# Designing a nanobody against an ArnR1-like winged helix-turn-helix protein

The target was an archaeal ArnR1-like winged helix-turn-helix domain-containing protein.

Target: MIFVRARGEDGNESGTSKDEPIRRRSSLEIAADMLEAARKGARKTSIMYRANLSHALLQSYLGVLVGEELLNRSGEPERFHLSEKGSKLLRHLQELKRLERAYNRKLELINELLPPNR

Starting nanobody, numbered sequentially along the chain: EVQLVESGGGLVQAGGSLRLSCAASGFTGPMPSMTWYRQAPGKEREWVAAISSSGGATYADSVKGRFTISRDNSKNTVYLQMNSLKPEDTAVYYCNVNVLRLNDPPIAYWGQGTQVTVSS

Predicted starting complex, target first:
């Protein structure tokens, strides 16, 4: 078998009251979801909810995004906003996702034209 | 194994200065962003300052103009210069690194902390 059908999903998942994703998101996908949630400014709890994160995961990811100046924190109560660097990263992450989808679609078309060796 | 070790804490009179260090070991690549937190007795841990991998510094409003964060990548060390210290700066100071991983949640590393006590 020379080609294997590409899958757009990986991993284990379980359902929760927060509608956990069916597949595990990569760390880049989670970062993109958080950056998108903060595009117009957001409180920490809003980011947690919209990006579907536990409190522990939220804190770890915020540590990265704020530490690398991808999100700016300000105000009382605290809000998070995209920085210019964060906006650039979000655009790249969105492009990466489009390229991944295009790659997977191409593999599907190729596999439909080549019968599997089974 | 990643380890973070804080040092430079102590007792100082109000208006004085201290310089904290956070030495990191066990990184196989460039040191990522590093963050200082502090925790006073009976209070929640408070974000103080962060320095990005590119050297950009950010500060909590309560310390702006008094504290300066810096890094020396040749020593894998981050510093917190604390000037014009006030009794309300009394806390255990912790350094923190969060390491982003592609397919797993970030890993958080913490030092054991260094005590800063500012007497009036």

All structures and binding outcomes here were computed, not measured.

## Trial 1: S53N

The binder's S53, in CDR2, hydrogen-bonded to the target's E68 through both backbone and side chain. The predicted consequence of S53N was a large loss of binding, so the starting design remained the incumbent, or best design so far. The variant had no reliable pose from which to read contacts. Asparagine is polar too, but its longer amide may not fit where serine's hydroxyl did.

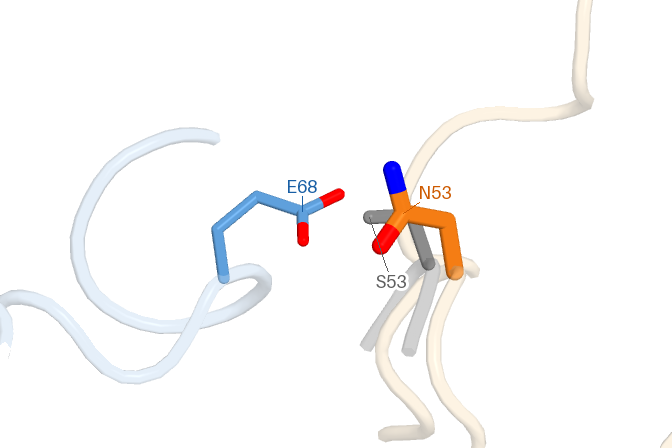
S53N laid onto the earlier pose beside E68, with the old side chain gray, the new one orange and target residues blue. In every panel, a dashed line is a polar contact in that particular model; a bond that most other predictions lack is treated as absent in the text.

## Trial 2: S53G

S53G removed the same serine's side chain from beside target E68. Judged against the incumbent, the variant's predicted hold was far looser, and it could not be placed with confidence. Bulk could not be the trouble here, which suggested that the hydroxyl itself mattered, although glycine may also have made the loop too flexible.

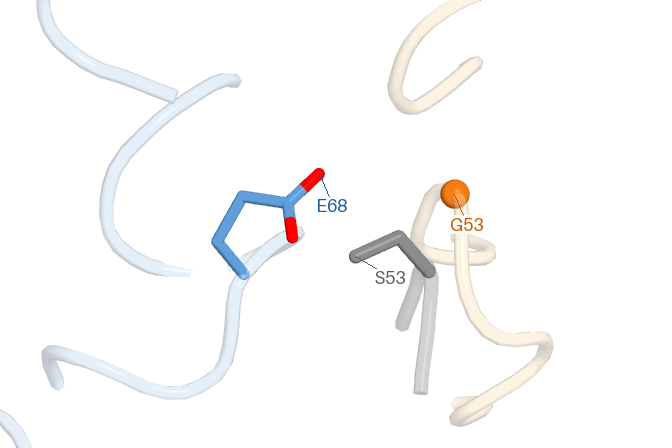
S53G beside target E68.

## Trial 3: S33A

In CDR1, S33 lay against target G67 and E68, with a backbone hydrogen bond to the latter. S33A gave a gain in predicted affinity and became the incumbent.

Alanine kept these interactions, while elsewhere binder L100 lost touch with target Y61 and binder D104 lost its salt bridge to target R24. The contacts did not explain the gain, though a methyl group may suit this snug helix surface better than a hydroxyl, which is costly to strip of water.

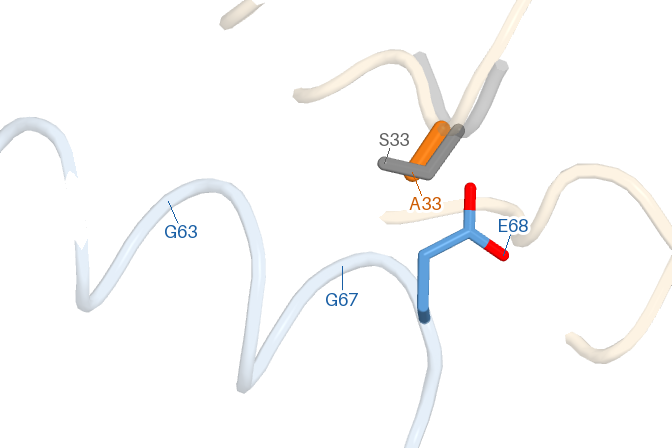
S33A with target G63, G67 and E68.

## Trial 4: L102Y

The CDR3 residue L102 touched target L28 and made backbone hydrogen bonds with S27. L102Y made no real difference to predicted binding and was not kept. Tyrosine still met L28 and also reached target I2, but retained only part of the bonding to S27. The position seemed to have room for a ring without rewarding it.

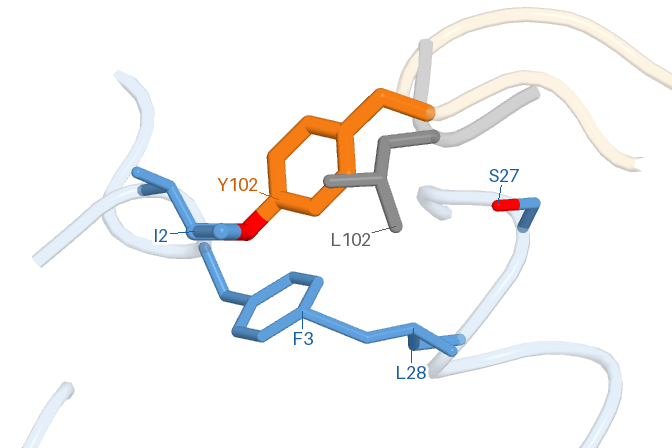
L102Y with target I2, F3, S27 and L28.

## Trial 5: S52A

S52, in CDR2, rested against target E68 and E69 and hydrogen-bonded to E69. The modelled hold of the S52A variant was neither firmer nor looser than the incumbent's, so serine stayed. Alanine preserved the packing and gave up the bond. That bond apparently added little, perhaps because water could satisfy the glutamate equally well.

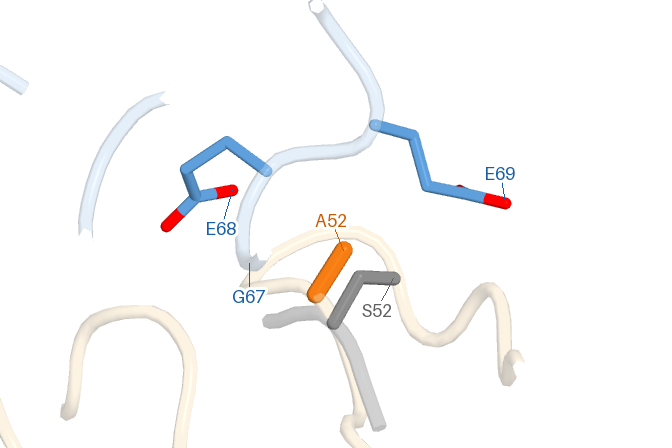
S52A with target G67, E68 and E69.

## Trial 6: N98Y

In CDR3, N98 sat against S60 and G63 on a target helix. N98Y left predicted affinity about level and was set aside. Tyrosine touched the same residues, while binder D104 gained a backbone hydrogen bond to target S27 and binder L102 lost contact with target L28. The larger side chain seemed to fit without finding a new partner.

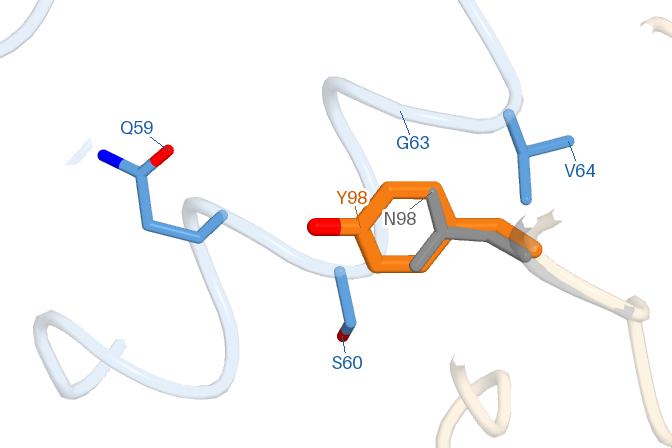
N98Y with target Q59, S60, G63 and V64.

## Trial 7: P106Y

P106, also in CDR3, nestled against target S60, Y61 and V64. The computed effect of P106Y on complex formation was a large loss, and the incumbent stood. No dependable pose emerged. Proline combines a compact nonpolar ring with a restrained backbone, and tyrosine probably disturbed both the fit and the loop's shape.

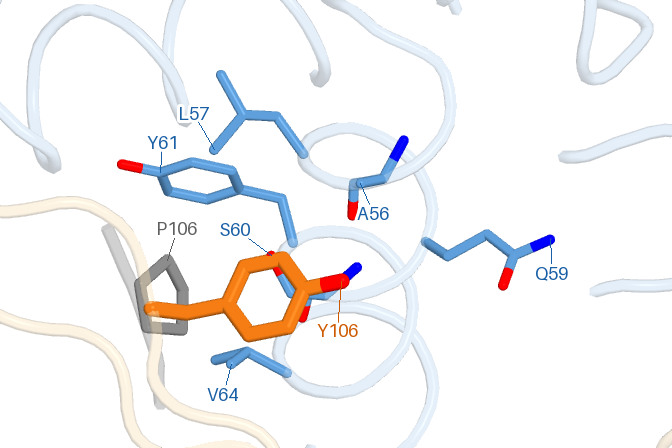
P106Y laid onto the earlier pose, near target L57, S60, Y61 and V64.

## Trial 8: A33K

A33K put a long, charged side chain where alanine touched target G67 and E68. Relative to the incumbent, the predicted grip was far weaker, and the variant found no convincing placement. The nearby glutamates might seem to invite a lysine, but G67 has no side chain and lets the binder approach closely. There was probably room only for a small residue.

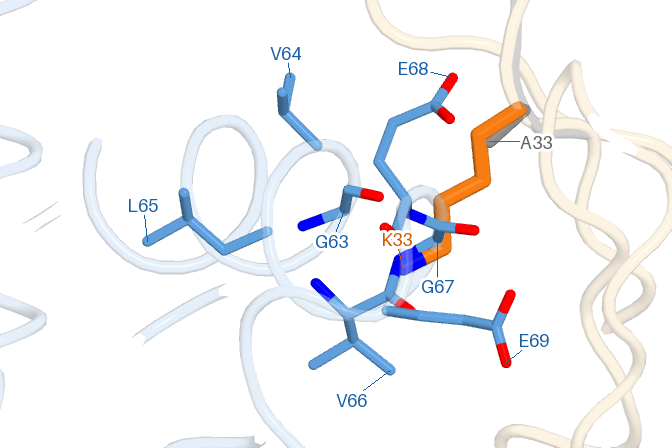
A33K laid onto the earlier pose, near target V64, G67, E68 and E69.

## Trial 9: L100F

In the incumbent, the CDR3 residue L100 touched only V64 of the target. With L100F, predicted affinity rose, and the change joined S33A in a new incumbent. Phenylalanine kept V64 and also reached target S27 and L28. Its broad ring probably covered more of this largely nonpolar patch, bridging neighboring helices.

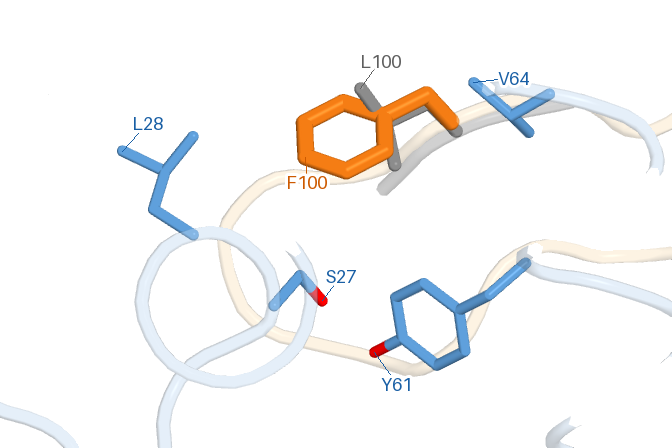
L100F with target S27, L28, Y61 and V64.

## Trial 10: I107T

I107, in CDR3, had no lasting contact with the target. I107T had essentially no effect on predicted binding and was not adopted. Threonine made no steady contact either, so the added polarity presumably went unnoticed at the interface.

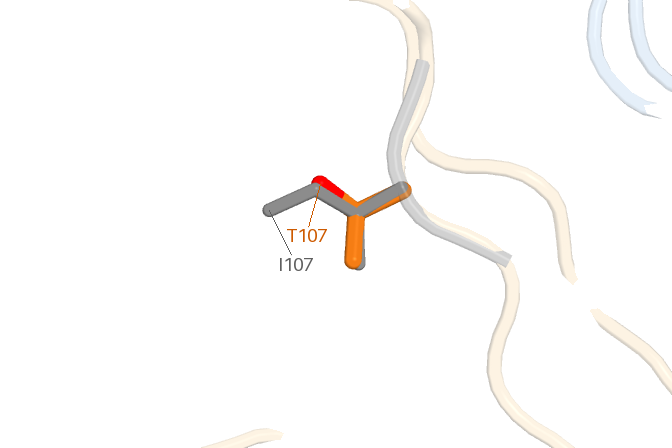
I107T, with no target residue close enough to draw.

## Trial 11: N98D

N98D turned an amide into an acid at a binder position that now touched only target G63. Judged against the incumbent, the modelled hold was looser, and asparagine stayed. Aspartate still touched G63, so the contacts did not account for the loss. Since neutral tyrosine had been tolerated, the likely cost was a partly buried negative charge without a partner.

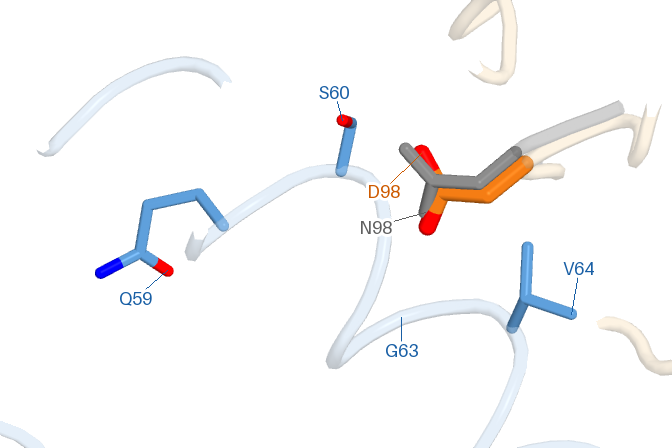
N98D with target Q59, S60, G63 and V64.

## Trial 12: P106K

P106K placed a flexible, positive side chain where proline met target S60, Y61 and V64. Predicted affinity fell steeply, and the change was dropped.

The pose shifted. Lysine hydrogen-bonded to target S60, with backbone-mediated bonds to D10 and Y61, but left V64. Binder A33, N98 and P105 lost target G67, G63 and L57, respectively. New contacts, including binder A50 with target G67 and binder Y59 with target R73, apparently could not replace the original fit.

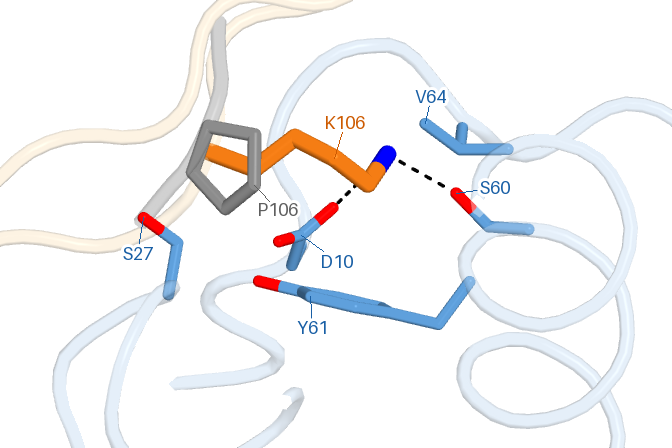
P106K with target D10, S60, Y61 and V64, the old binder laid onto the new pose.

## Trial 13: I51T

I51, in CDR2, only grazed target G67. Complex formation was predicted to be about the same with I51T, so the incumbent was retained. Threonine's contact was equally faint, suggesting that this side chain contributed little directly.

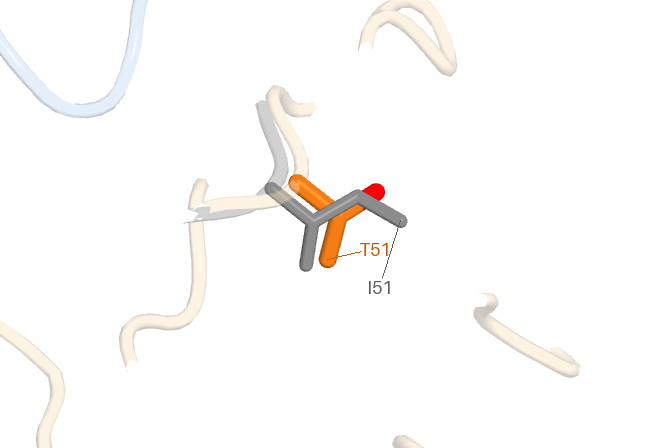
I51T, with no target residue near enough to be shown.

## Trial 14: S53R/G56A/N103I

Before these changes, binder S53 hydrogen-bonded to target E68, G56 brushed E69, and N103 lightly touched V4, A6, R24 and S27. The variant's predicted hold was far looser than the incumbent's, and none of the changes was kept.

R53 formed a salt bridge with E68 in place of serine's bonds, and binder S52 lost its packing against E68. A56 stayed marginal, while I103 made backbone hydrogen bonds with S27. Earlier results made S53R the natural suspect, but this trial could not separate the changes.

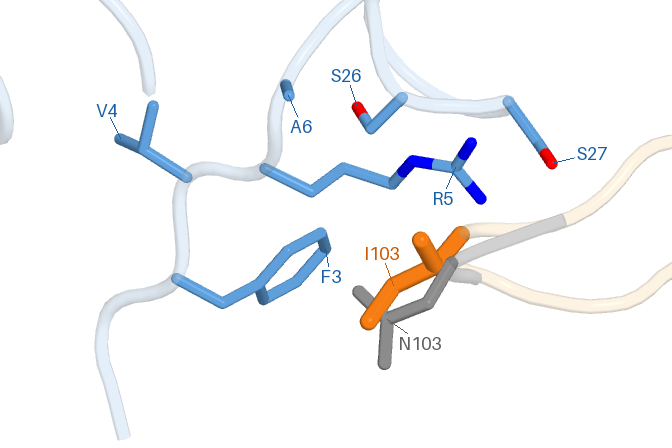
N103I with target V4, A6, S26 and S27.

## Trial 15: F100I

The binder's F100 spanned target S27, L28 and V64. F100I lowered predicted affinity, so phenylalanine stayed. Isoleucine touched Y61 and V64 but not S27 or L28, and the pose moved. Binder P106 picked up target L57, while S52 lost E69 and N98 lost G63. As with leucine, a smaller aliphatic side chain seemed unable to cover the patch as well as the ring.

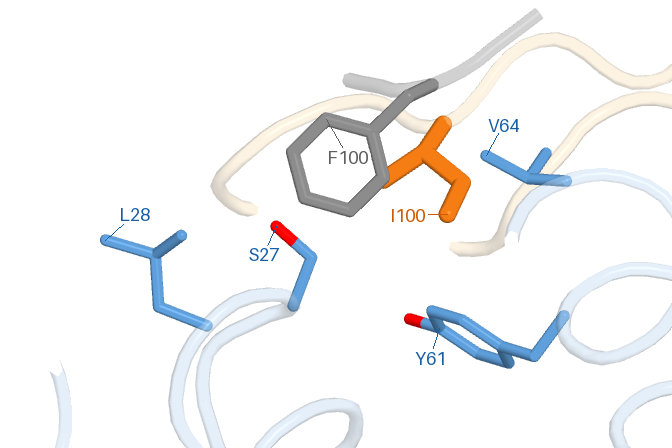
F100I with target S27, L28, Y61 and V64.

## Trial 16: S54E/T58N/A108P

S54 and T58, in CDR2, skimmed target E69, and A108, in CDR3, had no steady partner. Together, S54E/T58N/A108P brought a predicted gain in binding, and this variant became the incumbent.

E54 formed a salt bridge with target K85, and N58 hydrogen-bonded to E69. P108 made no stable contact, and binder N98 lost target G63. The new polar pairings may have helped, as might a loop stiffened by proline, but no change could be credited alone.

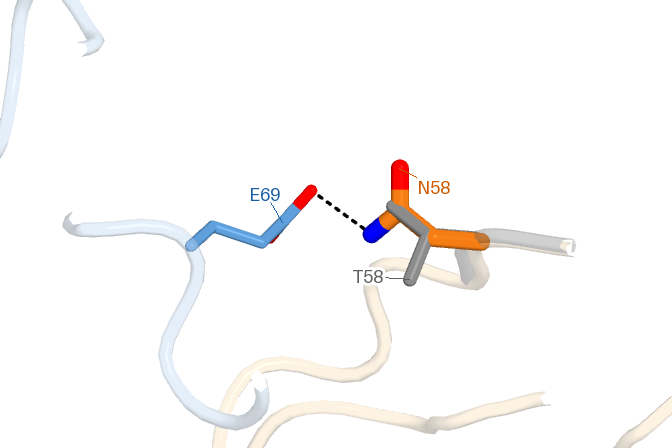
T58N beside target E69.

## Trial 17: P106H

P106H introduced an imidazole ring where proline lay against target S60, Y61 and V64. Against the incumbent, the expected hold was far weaker, and proline remained.

Histidine touched S60 and hydrogen-bonded to Y61, which binder F100 now also reached. However, it lost V64, and binder P105 lost target L57. Lysine had caused these same losses, suggesting that proline seated this stretch of CDR3 on the helix.

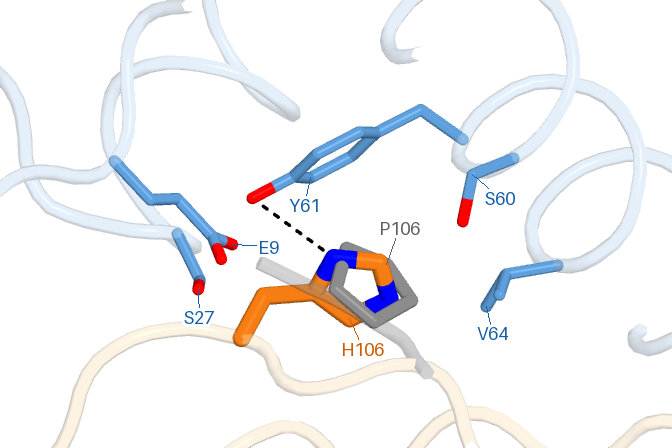
P106H with target S60, Y61 and V64.

## What this target wants from a binder

The best design came from trial 16 and carried S33A/S54E/T58N/L100F/A108P. It had a confidently modelled interface and was predicted to bind far better than the starting nanobody.

Final nanobody: EVQLVESGGGLVQAGGSLRLSCAASGFTGPMPAMTWYRQAPGKEREWVAAISSEGGANYADSVKGRFTISRDNSKNTVYLQMNSLKPEDTAVYYCNVNVFRLNDPPIPYWGQGTQVTVSS

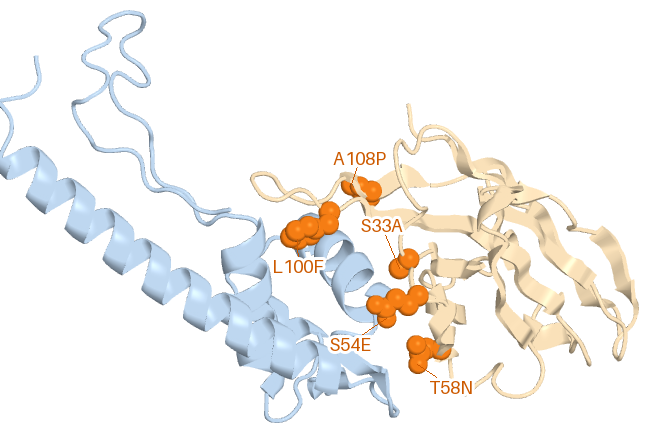
The final complex, with the target pale blue, the binder pale orange and side chains that differ from the start as orange spheres.

In CDR3, the predictions favored an aromatic F100 across target S27, L28 and V64, and proline at 106 against S60, Y61 and V64. Around them, binder P105 met target L57, and R101 and L102 made backbone hydrogen bonds with S27. Framework W47, never varied, rested on target V66 and R73.

Near target G67 and E68, the predictions favored small residues: alanine at binder position 33, and serine at 53 with its hydroxyl bonded to E68. E54 paired with target K85 and N58 with E69, though they were favored only as a set with P108. Binder positions 51, 52, 102 and 107 each tolerated the one replacement tried, and 98 accepted a neutral ring.

The predictions argued against replacing S53 or P106, putting a long charged side chain at 33 or an acid at 98, and shrinking F100. New hydrogen bonds or salt bridges did not rescue variants that gave up these close fits.